A binder for this site on a nuclear transport factor 2 family protein from a Chloroflexota bacterium has to recognise a surface with few polar handles. Its helices present mostly methionine, isoleucine, alanine, proline and glycine, while the adjoining strands and loops place a glutamate and a lysine among further nonpolar groups. The chemical problem is to cover the greasy surface closely without crowding it or burying polar atoms that find no partner.

The target sequence is: MTATTALLEAADQFAQDLISNNIAGLMPVFTPVGIGQAMALQAQPDSAEGSESFEIEDQGDNLLHITFRGPESAGGDGTIFTQWVEVEGLWKVDAIGRVE

The starting binder, a 120-residue nanobody, is: QVQLQESGGGLVQAGGSLRLSCAASGSTSNIYLTGWYRQAPGKQRELVAAINSGGLTLYANSVKGRFTISRDNAANTVYLQMNSLKPEDTAVYYCNVQVAVSDIPSPEYWGQGTQVTVSS

Computed backbone of the complex, before any changes:
């Protein structure tokens, strides 16, 4: 399944919030499972904060890869996966992790 | 429906400590995430600390090592221990919870806020 415009817009906002470190805006985007995975990742040194740009690649079935581009001081480039679900008209992140 | 009552705010000298409490009442059994947020005048509301149902915690970088979030499940209360307070910690502090209902996106609930003022 190809991602809808609404999903791509939600993922775009999610990536922008990661770059700007808007954690308050990120917290309600996760499902209970998703927030557990996100919080388990919090100690990793290669956060998206400080990145200059991002690209979203649709992997099908509402799985999106988000690649962040930035200076080495912000951890350099990196890719995460996000598995999305639509719940009562709202797109939520149900799984998140690093792509090797 | 969940109701939240914050308490423990006040005026404190720089370097001092405060402990905030967020007592939850109502339909509290499905709370899966509780967070403390703060907002200073003219600034965006920011996350300070969060704790999930599994006990994992998250802190803003500006408070790591100084603030500790904890939970007392028997009292349905989440605490924020704030040590080594600085004037830049001055803000209204809000408690927020997210509730899961049969895998439907959880409604979130906010408290009314409690003022913390740190004088130099």
């Amino acid at each position: 399944m190809t991602a809808t415009t609404a999903l791509l817009e939600a993922a775009d906002q999610f990536a922008q919030d990661l770059i700007s470190n808007n954690i308050a805006g990120l917290m309600p985007v996760f499902t209970p499972v998703g927030i557990g995975q996100a919080m388990a990742l919090q100690a990793q040194p290669d956060s998206a904060e400080g990145s200059e740009s991002f690209e979203i690649e649709d992997q099908g079935d509402n799985l999106l890869h988000i690649t962040f581009r930035g200076p080495e001081s912000a951890g350099g480039d990196g890719t995460i996966f996000t598995q999305w679900v639509e719940v009562e008209g709202l797109w939520k992140v149900d799984a998140i992790g690093r792509v090797e | 429906q969940v109701q939240l009552q914050e308490s423990g705010g006040g005026l404190v000298q720089a370097g001092g400590s405060l402990r905030l409490s967020c007592a939850a009442s109502g339909s509290t059994s499905n709370i899966y995430l509780t967070g403390w947020y703060r907002q200073a005048p003219g600034k965006q509301r920011e996350l300070v600390a969060a704790i999930n149902s599994g006990g994992l915690t998250l802190y803003a970088n500006s408070v790591k090592g100084r603030f500790t979030i904890s939970r007392d499940n028997a009292a349905n209360t989440v605490y924020l221990q704030m040590n080594s307070l600085k004037p830049e910690d001055t803000a209204v502090y809000y408690c927020n919870v997210q509730v899961a209902v049969s895998d439907i996106p959880s409604p979130e609930y906010w408290g009314q806020g409690t003022q913390v003022t740190v004088s130099s």

Residues are numbered sequentially along each chain, not by an antibody scheme. All structures and binding outcomes described here are computed, not measured.

In the starting model, Y32 of CDR1 rests against target P32 and I35, and L33 against target M27 and I35. Framework Y37 meets target A24, and framework L47 meets target I23 and M27. In CDR2, N52, L56 and L58 gather around target M39, and T57 makes a backbone hydrogen bond to target Q42. In CDR3, Q98 hydrogen-bonds to the backbone of target M27, and P105 lies against target E88. Each trial makes substitutions in the working design, the best found up to that point, and is compared with it.

## Trial 1: position 50

A50T greatly reduces predicted binding. The CDR2 alanine grazes target M27 and M39, whereas threonine grazes only M39. Binder L47 and L58 also lose target M27, and L56 loses target A40, suggesting that the branched side chain unsettles the neighbouring leucines. Alanine stays.

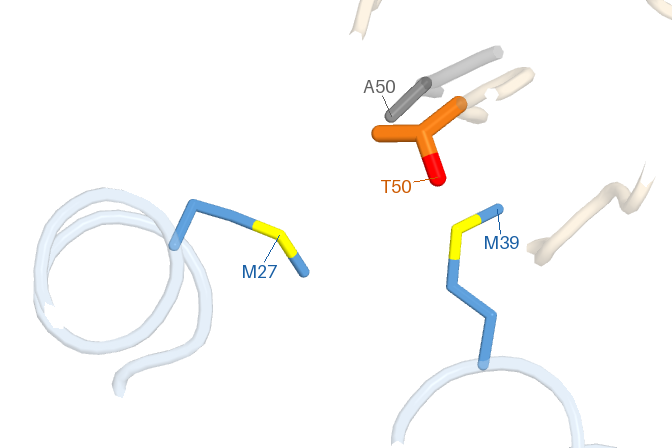
A50T beside target M27 and M39, with the old side chain gray, the new one orange and target residues blue. Here and below, any dashes link polar atoms that lie close in one sampled model; the text counts only contacts that most of the models share.

## Trial 2: positions 33 and 57

L33R+T57K ranks far worse and is dropped. No reliable binding arrangement emerges to replace the contacts of L33 with target M27 and I35, or of T57 with target Q42. A charged arginine plausibly suits that hydrophobic patch poorly, but the lysine may also contribute.

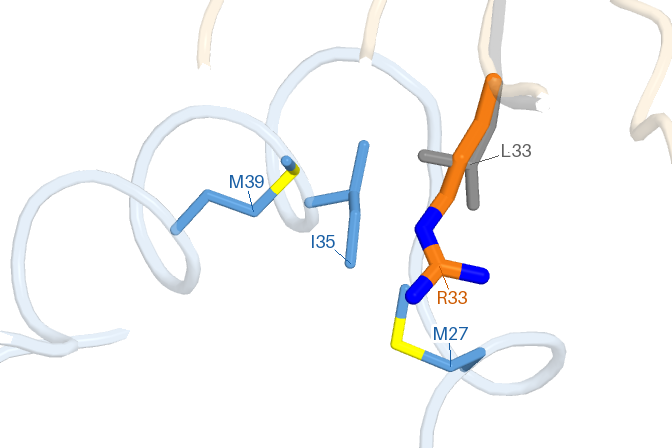
L33R, laid onto the earlier design's pose, near target M27, I35 and M39.

## Trial 3: positions 52 and 105

With N52T+P105L, predicted binding is reduced. Threonine keeps the contact with target M39, and leucine adds target V87 to E88. Binder A100 gains target P32 and I104 gains target V85 and V87, but L56 loses target A40 and L58 loses target M27. The CDR3 gains apparently fail to offset the CDR2 losses, and neither substitution is kept.

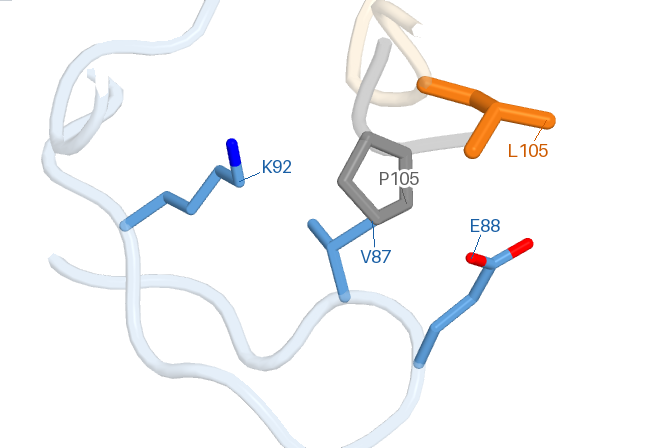
P105L with target V87, E88 and K92.

## Trial 4: positions 32 and 57

Y32F+T57L improves predicted binding. Phenylalanine meets target P32 and I35 as tyrosine does, while L57 only brushes target M39 and no longer shows the backbone hydrogen bond to target Q42. Both substitutions remove a hydroxyl, which may suit this nonpolar surface, although neither can be credited alone. Both enter the working design.

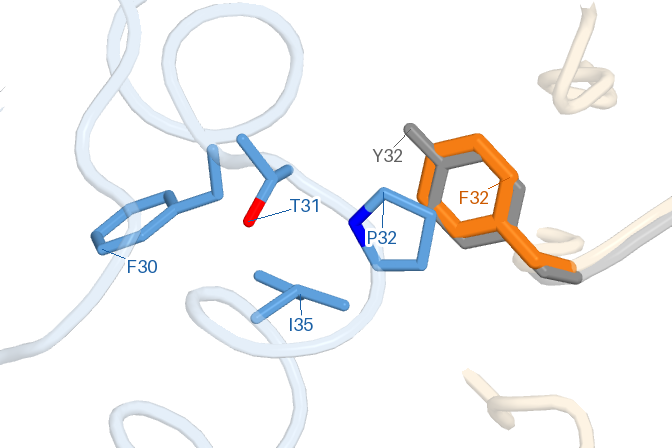
Y32F with target F30, T31, P32 and I35.

## Trial 5: positions 32 and 58

Predicted binding falls sharply with F32Y+L58R, and the pair is discarded. The binder's placement becomes uncertain. Because tyrosine at 32 is compatible with the starting complex, suspicion falls mainly on arginine, which puts a charge where leucine lies against target M27 and M39.

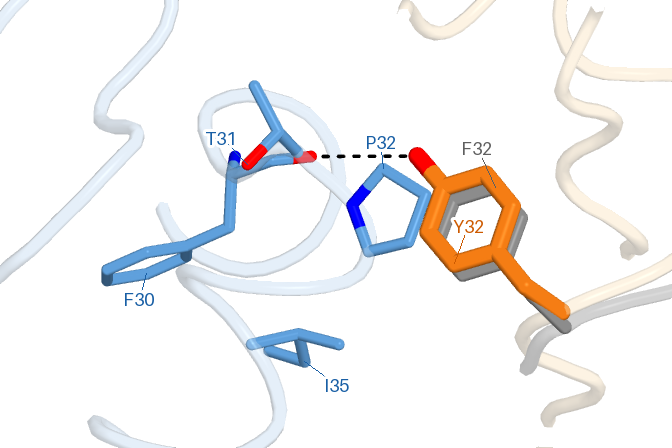
F32Y with target F30, T31, P32 and I35.

## Trial 6: position 52

N52D ranks far worse. Aspartate touches target M39 just as asparagine does, so the contacts do not explain the loss. The near-identical shapes suggest a cost from the added charge or altered hydrogen bonding. Asparagine is retained.

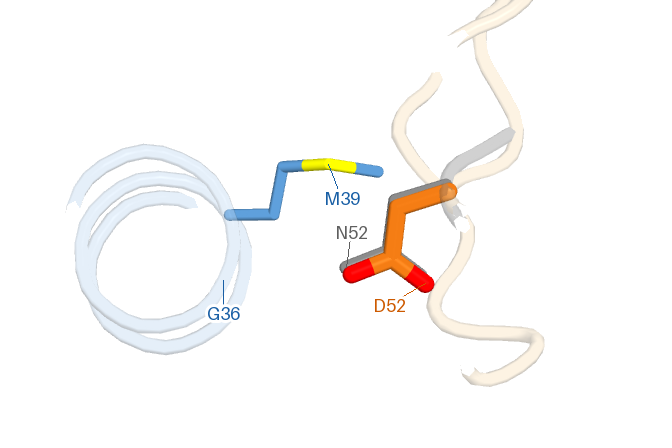
N52D beside target G36 and M39.

## Trial 7: position 32

F32S causes a large reduction in predicted binding and is not adopted. The ring that covers target P32 and I35 is gone, and the complex cannot be modelled with confidence. Serine is probably too small and polar to replace it.

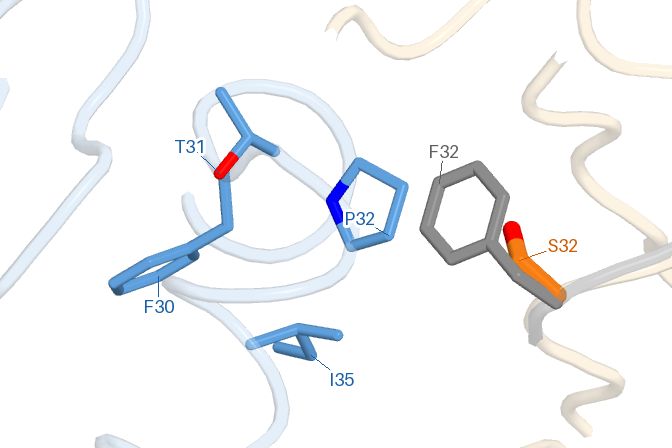
F32S, laid onto the earlier design's pose, near target F30, T31, P32 and I35.

## Trial 8: positions 32 and 56

F32W+L56H ranks much worse, so the working design stands. No dependable pose is found. Tryptophan may be too bulky against target P32 and I35, or histidine too polar for target G36, M39 and A40, which L56 covers. The trial cannot separate these explanations.

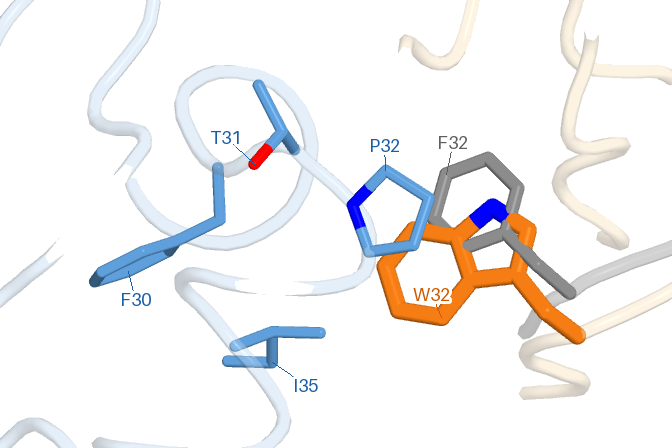
F32W with target F30, T31, P32 and I35.

## Trial 9: position 56

Predicted binding is reduced by L56Y. Tyrosine keeps target M39 and A40 but loses G36. Glycine leaves the helix backbone exposed, and leucine may settle against it more closely than a rigid ring can. Leucine remains.

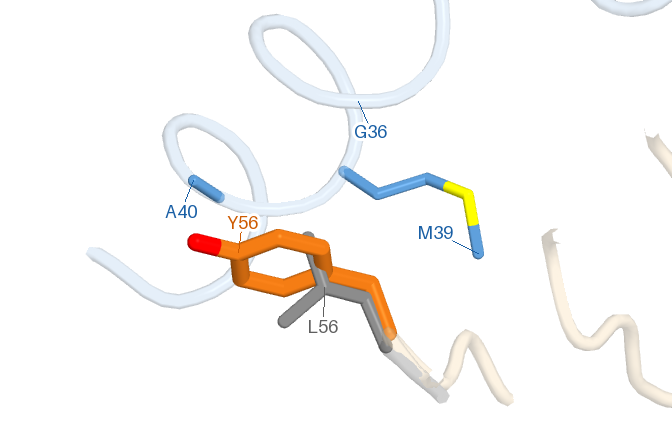
L56Y beside target G36, M39 and A40.

## Trial 10: position 51

I51D ranks far worse and is set aside. Isoleucine makes only marginal contact with target M39, and aspartate has no persistent target contact. So small a change hardly explains the result. This isoleucine usually faces a nanobody's core, where a charge could disturb the support for CDR2.

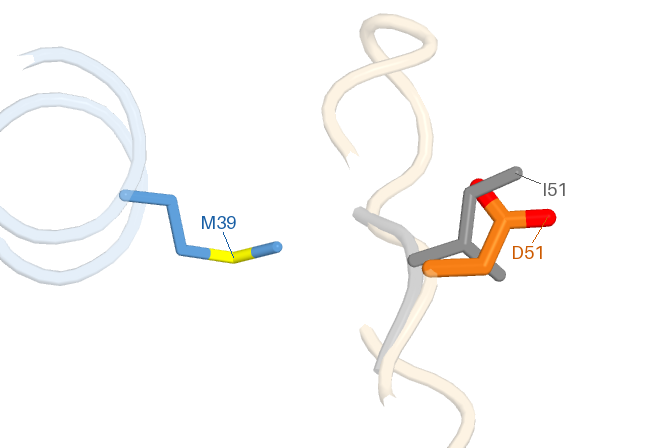
I51D near target M39.

## Trial 11: position 52

With N52Q, predicted binding is greatly reduced, and asparagine again stays. Glutamine still meets target M39, leaving no obvious cause in the contacts. Since both a longer amide and a similarly sized acid fare badly, the position seems sensitive to length as well as chemistry.

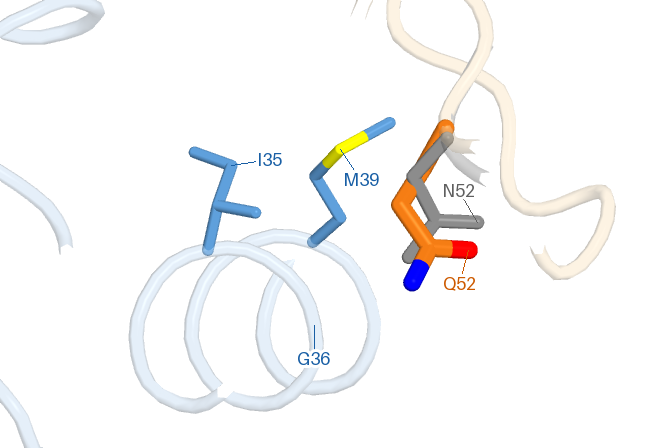
N52Q beside target I35, G36 and M39.

## Trial 12: position 106

S106F ranks better and joins the working design. The CDR3 serine scarcely reaches target K92, whereas phenylalanine lies against target T31, P32, V87 and K92. The ring appears to fill space between these residues, with the hydrocarbon portions of threonine and lysine offering additional nonpolar surface.

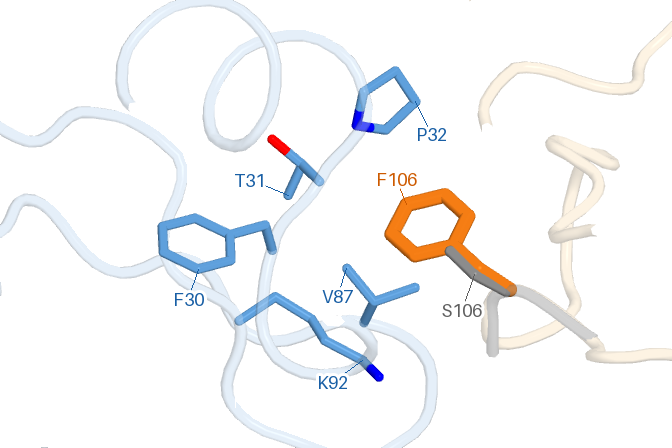
S106F with target F30, T31, P32, V87 and K92.

## Trial 13: position 104

Predicted binding is improved by I104P, which is carried forward. Neither residue holds a lasting contact with the target, but neighbouring binder D103 now rests against target E88, despite their like charges. Proline restricts the backbone, so the benefit may come indirectly from the shape of CDR3.

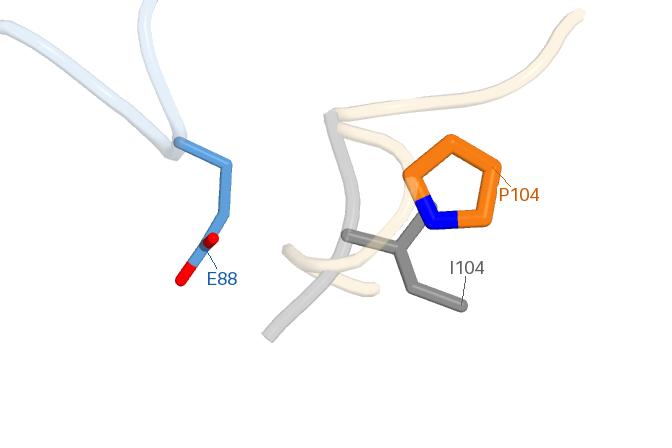
I104P near target E88.

## Trial 14: positions 102 and 108

S102A+E108D reduces predicted binding and is not kept. Light contacts of S102 with target V87 and E88, and of E108 with target P28, disappear. Binder D103 also loses target E88, and P105 loses target V87. One or both substitutions probably shift the loop.

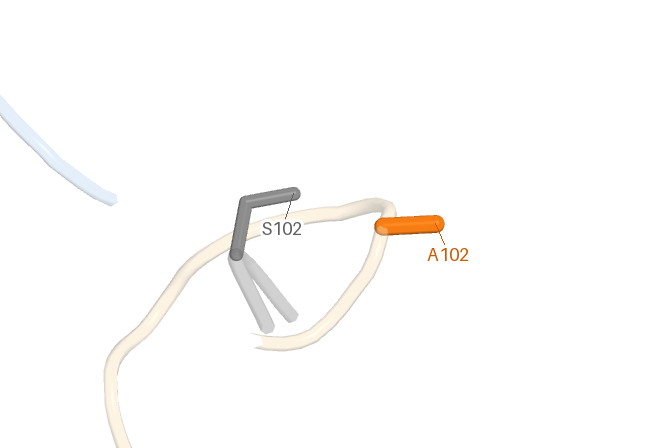
S102A, with the old binder laid onto the new pose and no target residue close enough to be drawn.

## Trial 15: position 50

A50Y ranks far worse, leaving alanine in place. The model no longer settles on a credible complex. Together with the threonine result, this suggests that the space beside target M27 and M39 has little room for more than a methyl group.

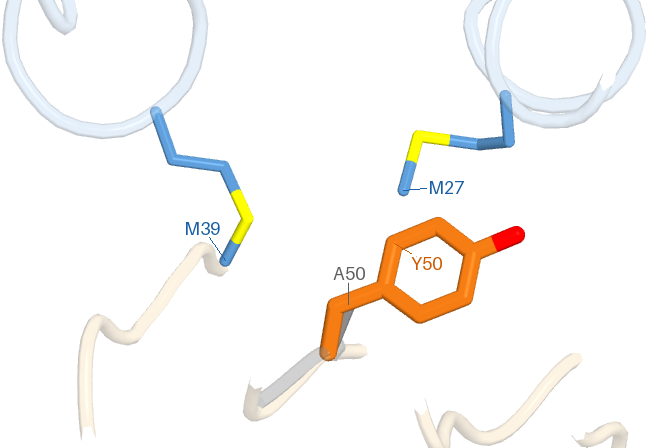
A50Y, laid onto the earlier design's pose, near target M27 and M39.

## Trial 16: position 106

The reversion F106S greatly reduces predicted binding. Contacts with target T31, P32 and K92 vanish. Binder P104 gains target V87, but P105 loses it and D103 loses target E88. Phenylalanine therefore seems to position the loop as well as cover the target, and it is retained.

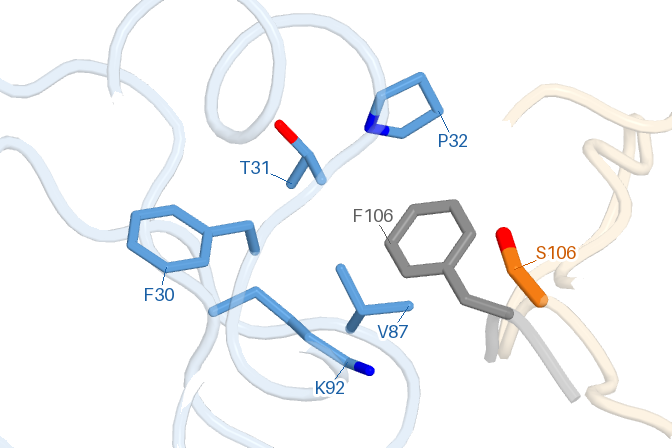
F106S with target F30, T31, P32, V87 and K92.

## Trial 17: positions 103 and 105

D103R+P105L ranks worse and is not taken forward. Arginine removes the like-charge pairing with target E88 but forms no stable target contact, so no salt bridge results. Leucine keeps target V87 and L90 while exchanging E88 for K92. Lost contact with E88 or a looser backbone could be responsible, and neither substitution is isolated.

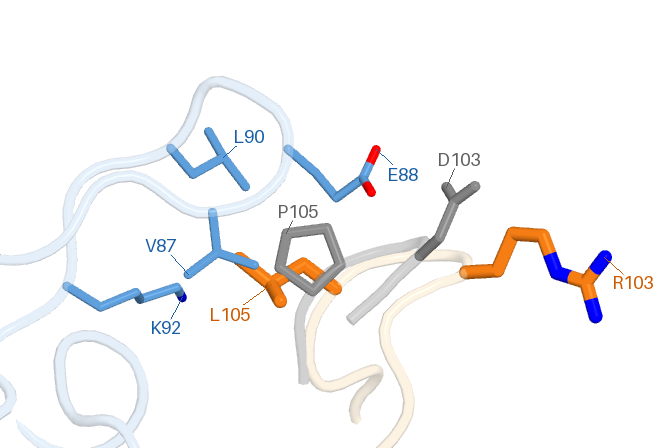
P105L and D103R with target V87, E88, L90 and K92.

## Trial 18: position 32

For F32Q, predicted binding is much reduced, and phenylalanine stays. As with serine, no trustworthy pose is obtained. Glutamine's greater length does not help, which suggests that target P32 and I35 call for a broad nonpolar face.

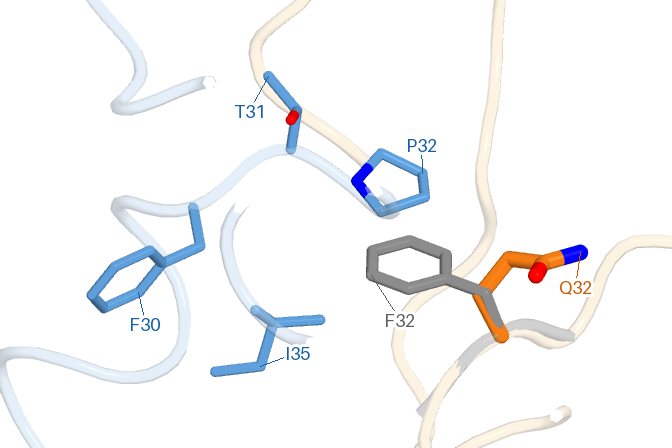
F32Q, laid onto the earlier design's pose, near target F30, T31, P32 and I35.

## The resulting design

The best design carries Y32F+T57L+I104P+S106F. It ranks far better than the start, and its interface is predicted with confidence.

Its sequence is: QVQLQESGGGLVQAGGSLRLSCAASGSTSNIFLTGWYRQAPGKQRELVAAINSGGLLLYANSVKGRFTISRDNAANTVYLQMNSLKPEDTAVYYCNVQVAVSDPPFPEYWGQGTQVTVSS

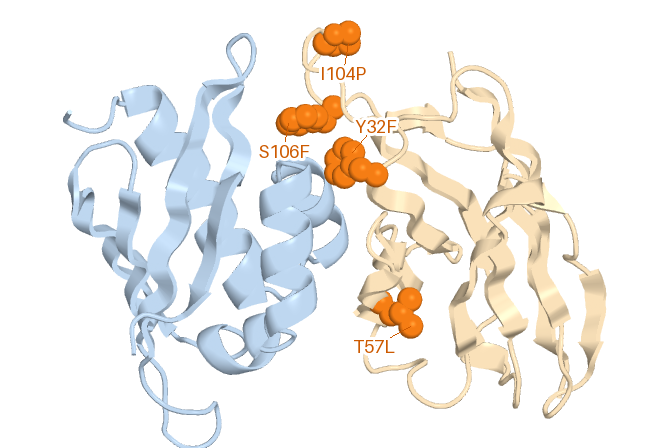
The whole final complex, with the target pale blue, the binder pale orange and side chains that differ from the start shown as orange spheres.

## What the target asks of a binder

The predictions favour close hydrophobic coverage of the helical face. Binder F32 covers target P32 and I35, while L33, L47, L56 and L58 enclose target M27 and M39 between them. Binder Y37 against target A24 and the Q98 hydrogen bond to the target M27 backbone persist in the final model, although neither position is varied. Within CDR2, the models prefer small alanine at 50, hydrophobic isoleucine at 51, asparagine at 52 and leucine over tyrosine at 56. Leucine at 57 is supported only in combination with F32.

In CDR3, the predictions favour phenylalanine at 106 against target T31, P32 and K92, and proline at 104, probably for loop shape. Binder P105 covers target V87, E88 and L90, and both pairs that replace it rank worse.

The models disfavour serine or glutamine at 32, added bulk at 50, aspartate at 51 or 52, glutamine at 52 and serine at 106. Arginine at 33 or 58 also looks unsuitable, on the weaker evidence of paired substitutions. Overall, they favour well-fitted nonpolar side chains, held by a loop that keeps them against the target, over added charge.